# Mutations in a nanobody against a Haloferacales RelE/ParE family toxin

The nanobody covered a mixed surface of helices, a strand and an adjoining loop on its target, a type II toxin-antitoxin system RelE/ParE family toxin from Haloferacales. All structures and outcomes were computed, and none was measured.

Target sequence: MSVARLKETLESLSKTVFEKQFRLDYQDLEDKVQEAVAEAIEELATEYLTEPWNHPQVKYIPDQGEIWRLKIGNQGKDIDHRIFFDINDEGLVFLTVEHRDHAYQS

Starting nanobody: QVQLQESGGGLVQPGGSLRLSCAASGTDFDSFFMGWYRQAPGKERELVASIIGDSVTSYAESVEGRFTISRDNVKNTLYLQMNSLKPEDTAMYYCRDFNSNSWGQGTQVTVSS

This is the structural model for those sequences.
């Protein structure tokens, strides 16, 4: 699906969905990580809702089921996490969040 | 369907306080990500405050330290406590549930001497 078609989809739906696994991941995060994740979600879902690919920390990952990744934190800092999300006919769908060291493993 | 009903707006003098409420109902309601927006005449609607999960909050710079978002998950009600109100806070205030992209009809806040 082209970026132009994805943008049209997001403009028409304007929804933010949180999958069960994402909520479980989020609940297990330390408080300071939860704050950083929540701030990133707000930014993505408000300032970048119709064009999430314009966010500097977002990357498309075609080889893992054609999903997207939002990087949170800084390398070598306390917070270094990844939010994985999808864009589909339900809107902007948050799938999981995990620390970089566990992201992409088995 | 999600239904949101704002209340608590009104006319108040500068420096005053108001507490807005947003009662939520419906079979699709999801309280995980909610927020308050406002729209002044001739301006775009702007996010004022948001809450994610049970306690993580965010505020627009123009209201930080003066406004407090909170919620009661038993009553399914979102609140906005507005202190030290300024004429610049005059606007229609809207509640939003981000999951369903549902909006209330708004409640007017007018800050004038």
């Amino acid at each position: 699906m082209s970026v132009a078609r994805l943008k049209e989809t997001l403009e028409s739906l304007s929804k933010t969905v949180f999958e069960k696994q994402f909520r479980l991941d989020y609940q297990d995060l330390e408080d300071k990580v939860q704050e950083a994740v929540a701030e990133a979600i707000e930014e993505l879902a408000t300032e970048y809702l119709t064009e999430p690919w314009n966010h500097p920390q977002v990357k498309y990952i075609p080889d893992q089921g054609e999903i997207w990744r939002l990087k949170i934190g800084n390398q070598g800092k306390d917070i270094d996490h990844r939010i994985f999300f999808d864009i589909n006919d339900e809107g902007l769908v948050f799938l999981t969040v995990e620390h970089r060291d566990h992201a992409y493993q088995s | 369907q999600v239904q949101l009903q704002e209340s608590g707006g009104g006319l108040v003098q500068p420096g005053g306080s108001l507490r807005l409420s947003c009662a939520a109902s419906g079979t699709d309601f999801d309280s995980f990500f909610m927020g308050w927006y406002r729209q002044a005449p001739g301006k775009e609607r702007e996010l004022v405050a948001s809450i994610i999960g049970d306690s993580v909050t965010s505020y627009a710079e123009s209201v930080e330290g003066r406004f407090t978002i909170s919620r009661d998950n038993v009553k399914n009600t979102l609140y906005l406590q507005m202190n030290s109100l300024k004429p610049e806070d005059t606007a229609m205030y809207y509640c939003r549930d981000f999951n369903s992209n549902s909006w209330g009809q708004g409640t007017q806040v007018t800050v004038s001497s």

Numbering is sequential along each chain and follows no antibody scheme. Nanobody CDR1 faced target Phe18 and nearby helical residues, CDR2 lay along the helix bearing target Glu42, and CDR3 met target Ser14 and Thr16. Each design was compared with the parent sequence, the best one up to that point.

## Phe33 to Tyr and Asn101 to Arg

Together, these mutations were predicted to impair binding severely. In the parent, CDR1 Phe33 rested against target Phe18, Ile41 and Glu42, while CDR3 Asn101 hydrogen-bonded to the target Ser14 backbone. The variant could not be placed reliably, and neither mutation could be singled out.

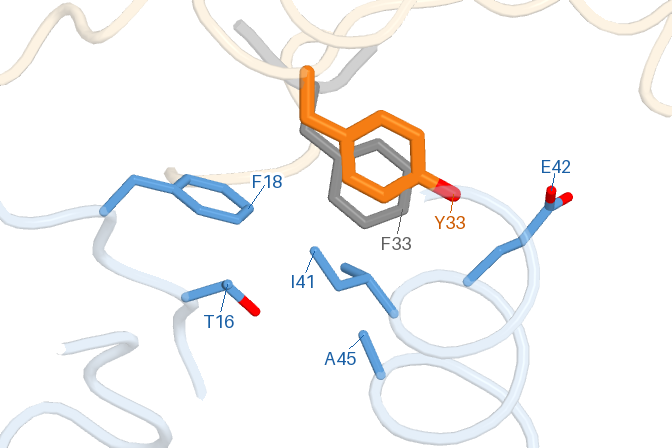
Phe33 to Tyr, with the old side chain gray, the new one orange, and target residues including Phe18, Ile41 and Glu42 blue. These views use one predicted model apiece and draw its polar contacts as dashes; the text counts only contacts that most of the models share.

## Phe33 to His

Alone, this mutation was predicted to impair binding greatly, and it left no dependable model of the complex. Histidine's smaller, more polar ring probably suited target Phe18 and Ile41 poorly.

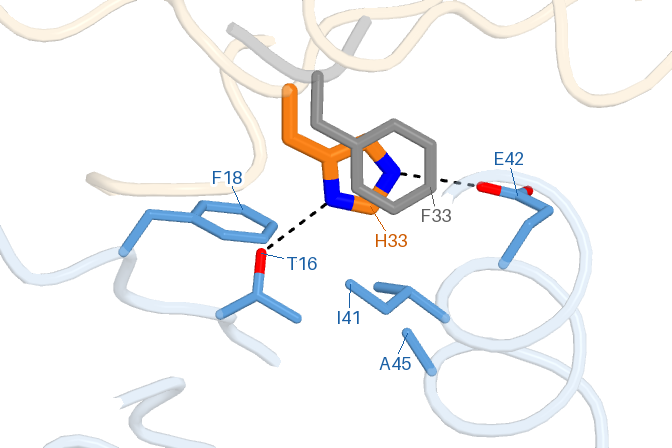
Phe33 to His beside target Phe18, Ile41 and Glu42.

## Asn99 to Gly

This CDR3 mutation was predicted to improve binding. Asn99 had only grazed the target strand, whereas Gly99 formed a backbone-to-backbone hydrogen bond with target Thr16, which nanobody Phe33 now also contacted. Glycine's small size and flexibility may have let the backbones meet. The design became the parent sequence.

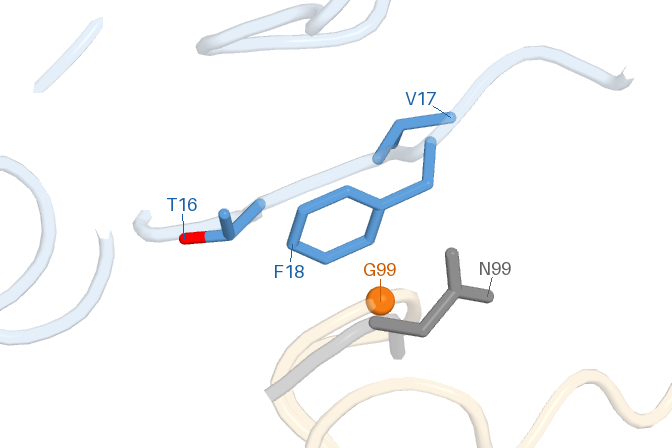
Asn99 to Gly with target Thr16, Val17 and Phe18.

## Gly99 to Thr

Threonine here was predicted to impair binding sharply. The residue lost its backbone bond to target Thr16, and neighbouring contacts rearranged. Like asparagine, threonine merely brushed the strand, suggesting that a side chain hindered close approach.

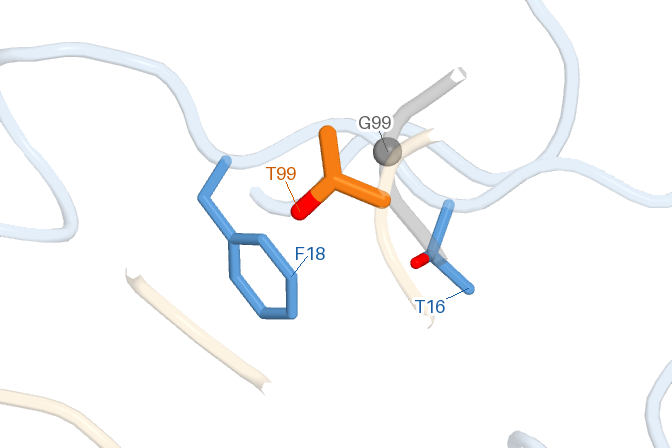
Gly99 to Thr with target Thr16 and Phe18.

## Asp30 to Glu and Ser100 to Pro

The pair was predicted to impair binding. CDR1 Asp30 had formed a salt bridge with target Arg23, which the longer Glu30 did not retain despite its equal charge. CDR3 Pro100, like serine, made little contact but may have constrained the loop. Their effects could not be separated.

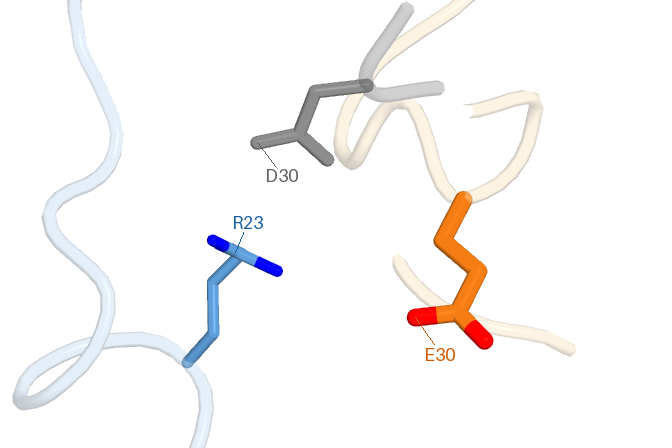
Asp30 to Glu near target Arg23, with the old binder superimposed on the new pose.

## Ser31 to Leu

Leucine at this CDR1 position was predicted to improve binding. Neither residue contacted the target consistently, although nanobody Asp30 gained packing against target Arg23. The contacts offered no clear explanation beyond a possible indirect effect on the loop. The mutation was carried forward.

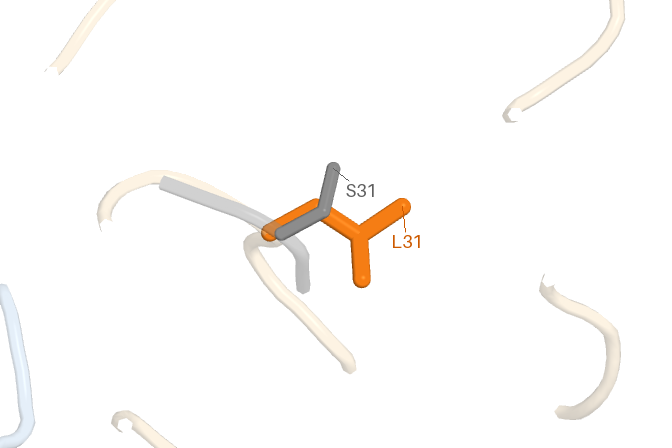
Ser31 to Leu, with no target residue near enough to draw.

## Phe33 to Lys and Arg96 to Ser

This combination was predicted to impair binding severely, with no trustworthy pose. It put a charge where Phe33 had met hydrophobic target residues and removed the CDR3 Arg96 side chain that bonded to the target Ser14 backbone. Either could have been responsible.

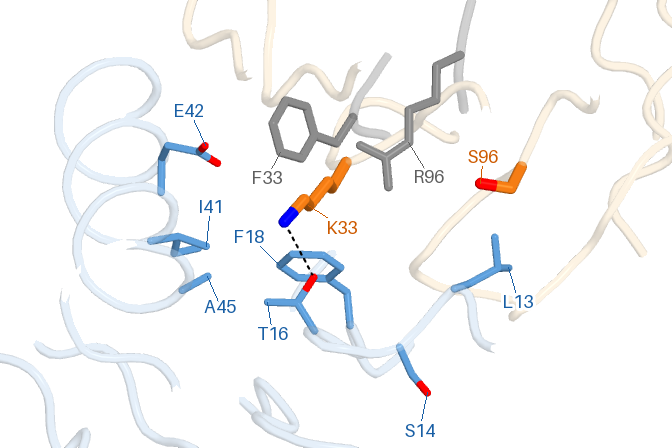
Phe33 to Lys and Arg96 to Ser amid target Ser14, Phe18, Ile41 and Glu42.

## Phe33 to Asn

Asparagine was predicted to impair binding greatly, and the nanobody's placement became uncertain. A short, polar amide presumably could not replace the ring against target Phe18 and Ile41.

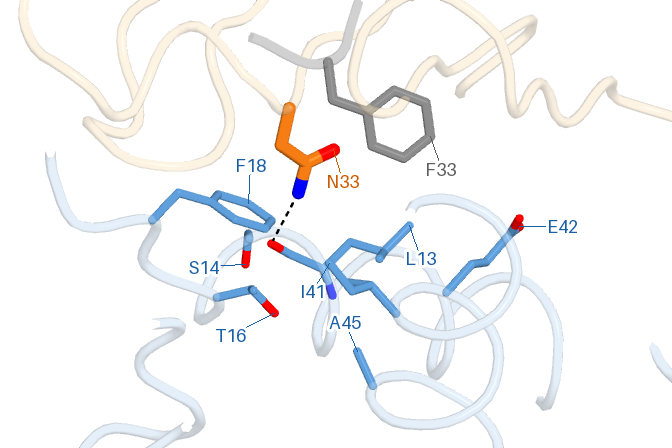
Phe33 to Asn near target Phe18, Ile41 and Glu42.

## Ser50 to Gly

This CDR2 mutation was predicted to impair binding markedly. Ser50 had hydrogen-bonded to target Glu42, and the variant yielded no reliable complex. Loss of the hydroxyl, or added backbone flexibility, was a plausible cause.

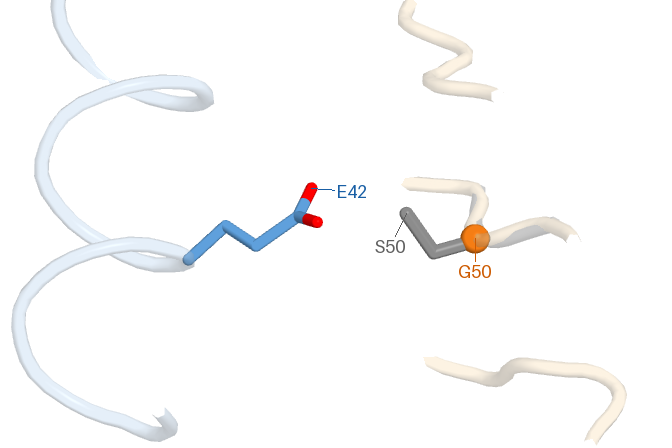
Ser50 to Gly beside target Glu42, with the variant overlaid on the earlier design's pose.

## Phe33 to Pro and Val56 to Thr

These mutations were jointly predicted to impair binding severely, leaving the pose unresolved. Proline removed the aromatic ring, while threonine added polarity where CDR2 Val56 had touched target Gln34, Glu35 and Ala38. The earlier single mutations suggested that losing Phe33 could have sufficed.

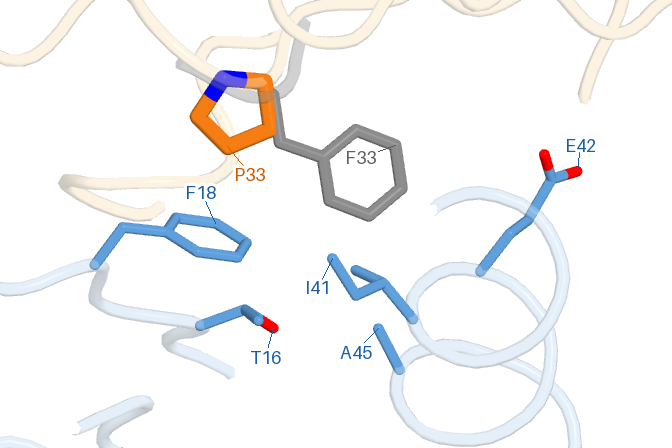
Phe33 to Pro near target Phe18, Ile41 and Glu42, with the variant overlaid on the earlier design's pose.

## Val56 to Gln and Ser58 to Arg

These CDR2 mutations were together predicted to improve binding. Gln56 kept valine's contacts with target Gln34, Glu35 and Ala38. Ser58 had only skimmed target Glu42 in the parent, whereas Arg58 lay against target Glu39, and framework Leu47 gained contact with Glu42. Long polar or positive side chains may have suited this acidic helix, although no salt bridge appeared. Neither mutation could be credited alone, and both entered the parent sequence.

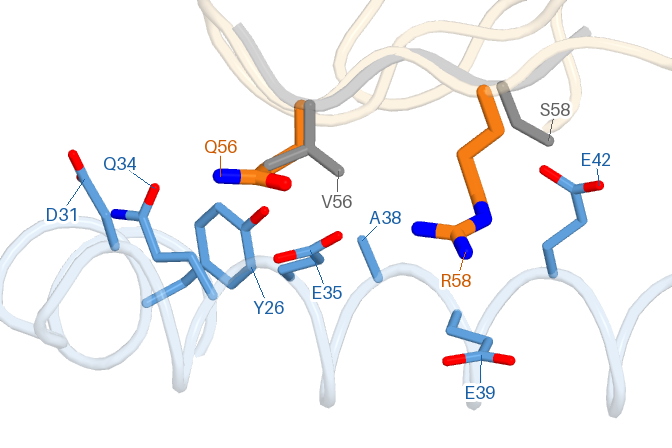
Val56 to Gln and Ser58 to Arg along target Gln34, Glu35, Ala38, Glu39 and Glu42.

## Arg58 to Asn

Asparagine was predicted to impair binding. It exchanged arginine's contact with target Glu39 for a hydrogen bond and packing with target Glu42, from which nanobody Leu47 disengaged. Reach and positive charge apparently mattered more than the added bond.

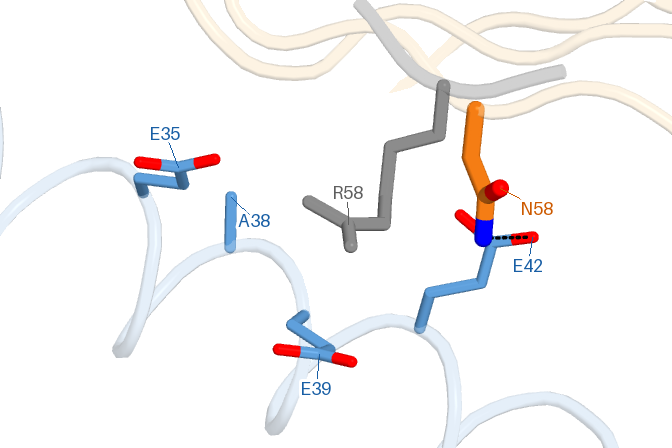
Arg58 to Asn with target Glu39 and Glu42.

## Asp30 to Gly

This mutation was predicted to impair binding. A hydrogen bond from the Gly30 backbone replaced the salt bridge to target Arg23 and was probably a poorer substitute for the charge pair.

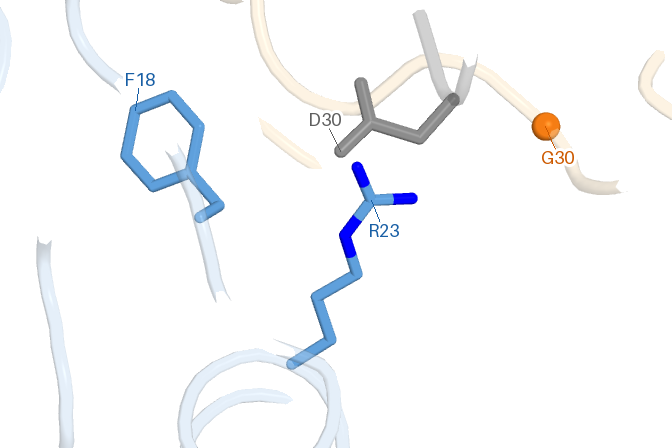
Asp30 to Gly with target Phe18 and Arg23.

## Phe98 to Ile

Isoleucine at this CDR3 site was predicted to impair binding strongly. Phe98 had bonded backbone to backbone with target Thr16, but Ile98 held no consistent contact. Nanobody Ser50 and Arg96 also lost their hydrogen bonds to the target. The branched side chain may have altered the loop and shifted the wider interface.

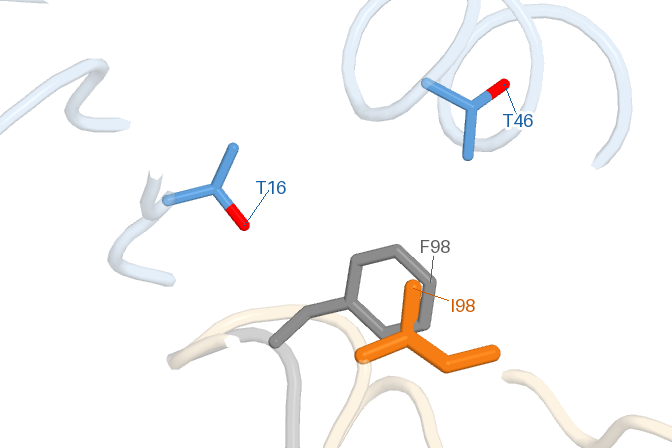
Phe98 to Ile with target Thr16 and Thr46.

## Asn101 to Trp

This mutation was predicted to impair binding greatly. Asn101 had bonded to the target Leu13 backbone and touched Ser14. Trp101 instead bonded to the Ser14 backbone and also reached target Lys15, but nanobody Gly99 lost its backbone bond with target Thr16. The bulky ring may have displaced CDR3 along the strand.

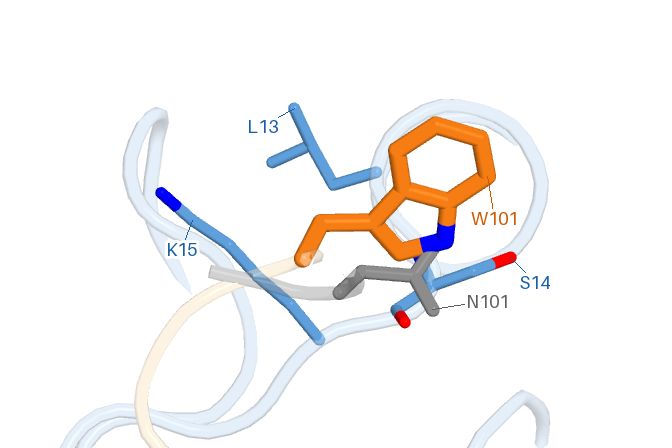
Asn101 to Trp with target Leu13, Ser14 and Lys15.

## Phe33 to Val

Valine was predicted to impair binding severely. Phe33 had spanned target Thr16, Phe18, Ile41 and Glu42, whereas Val33 reached only Phe18. Nanobody Leu47, Ile52 and Gln56 also lost helix contacts, despite new hydrogen bonds from Arg96. Hydrophobicity without the ring's size seemed insufficient.

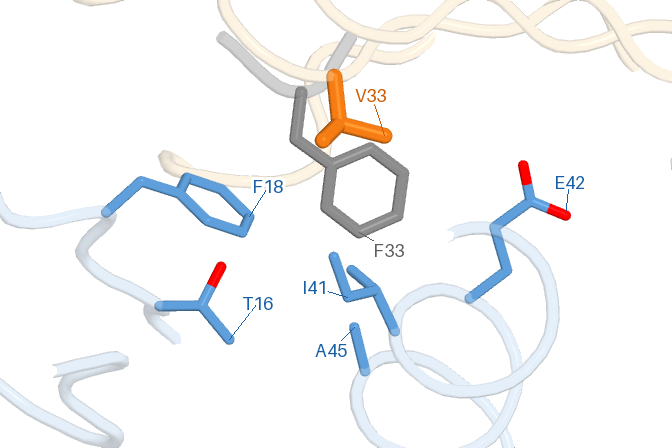
Phe33 to Val among target Thr16, Phe18, Ile41 and Glu42.

## Phe32 to Tyr

This CDR1 mutation was predicted to impair binding. Phe32 had nestled among target Phe18, Phe22, Arg23 and Tyr26, but Tyr32 retained only Phe18 and Arg23. The added hydroxyl probably fitted poorly in this aromatic cluster.

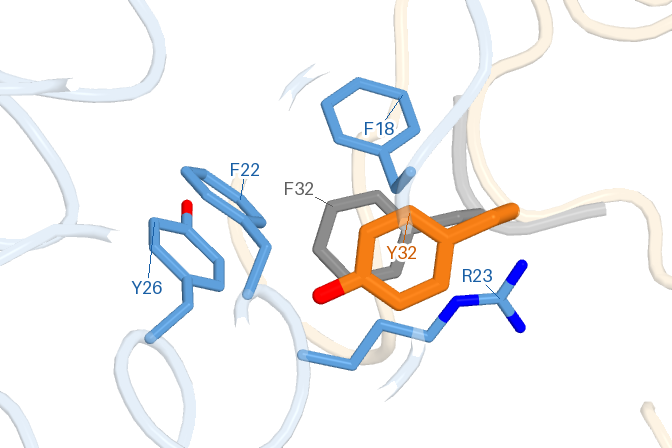
Phe32 to Tyr among target Phe18, Phe22, Arg23 and Tyr26.

## Final design

The best design combined Ser31 to Leu, Val56 to Gln, Ser58 to Arg and Asn99 to Gly. These mutations were predicted to improve binding greatly over the start, with a confidently modelled interface.

Final nanobody: QVQLQESGGGLVQPGGSLRLSCAASGTDFDLFFMGWYRQAPGKERELVASIIGDSQTRYAESVEGRFTISRDNVKNTLYLQMNSLKPEDTAMYYCRDFGSNSWGQGTQVTVSS

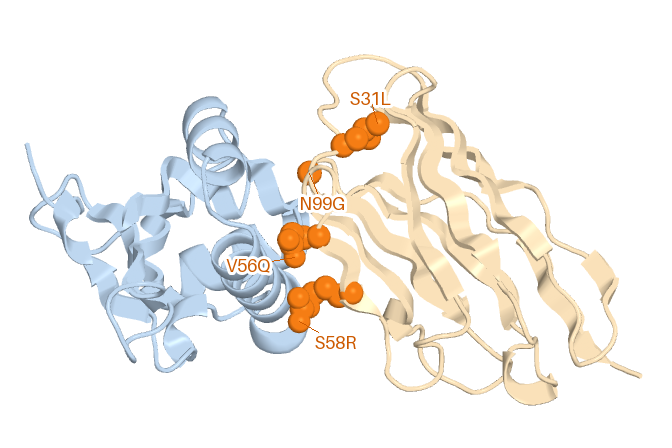
The final complex, with the target pale blue, the nanobody pale orange and side chains differing from the start as orange spheres.

## What the predictions favored

The predictions favored phenylalanine at nanobody positions 32 and 33, flanking target Phe18, and Asp30 paired with target Arg23. Along the acidic helix they favored the Ser50 hydroxyl at target Glu42 and the long Gln56 and Arg58 side chains, with Leu47 and Ile52 supplying untested hydrophobic contacts. In CDR3, the preferred arrangement had Phe98 and Gly99 bonding to the target Thr16 backbone, and Arg96 and Asn101 bonding to the adjoining target loop. Leu31 was favored without steady contact.

The changes to avoid were smaller or more polar residues at nanobody position 33, a hydroxyl on the ring at 32, loss of the side chain at 30 or 50, a short one at 58, branching at 98, asparagine or threonine at 99, and bulk at 101.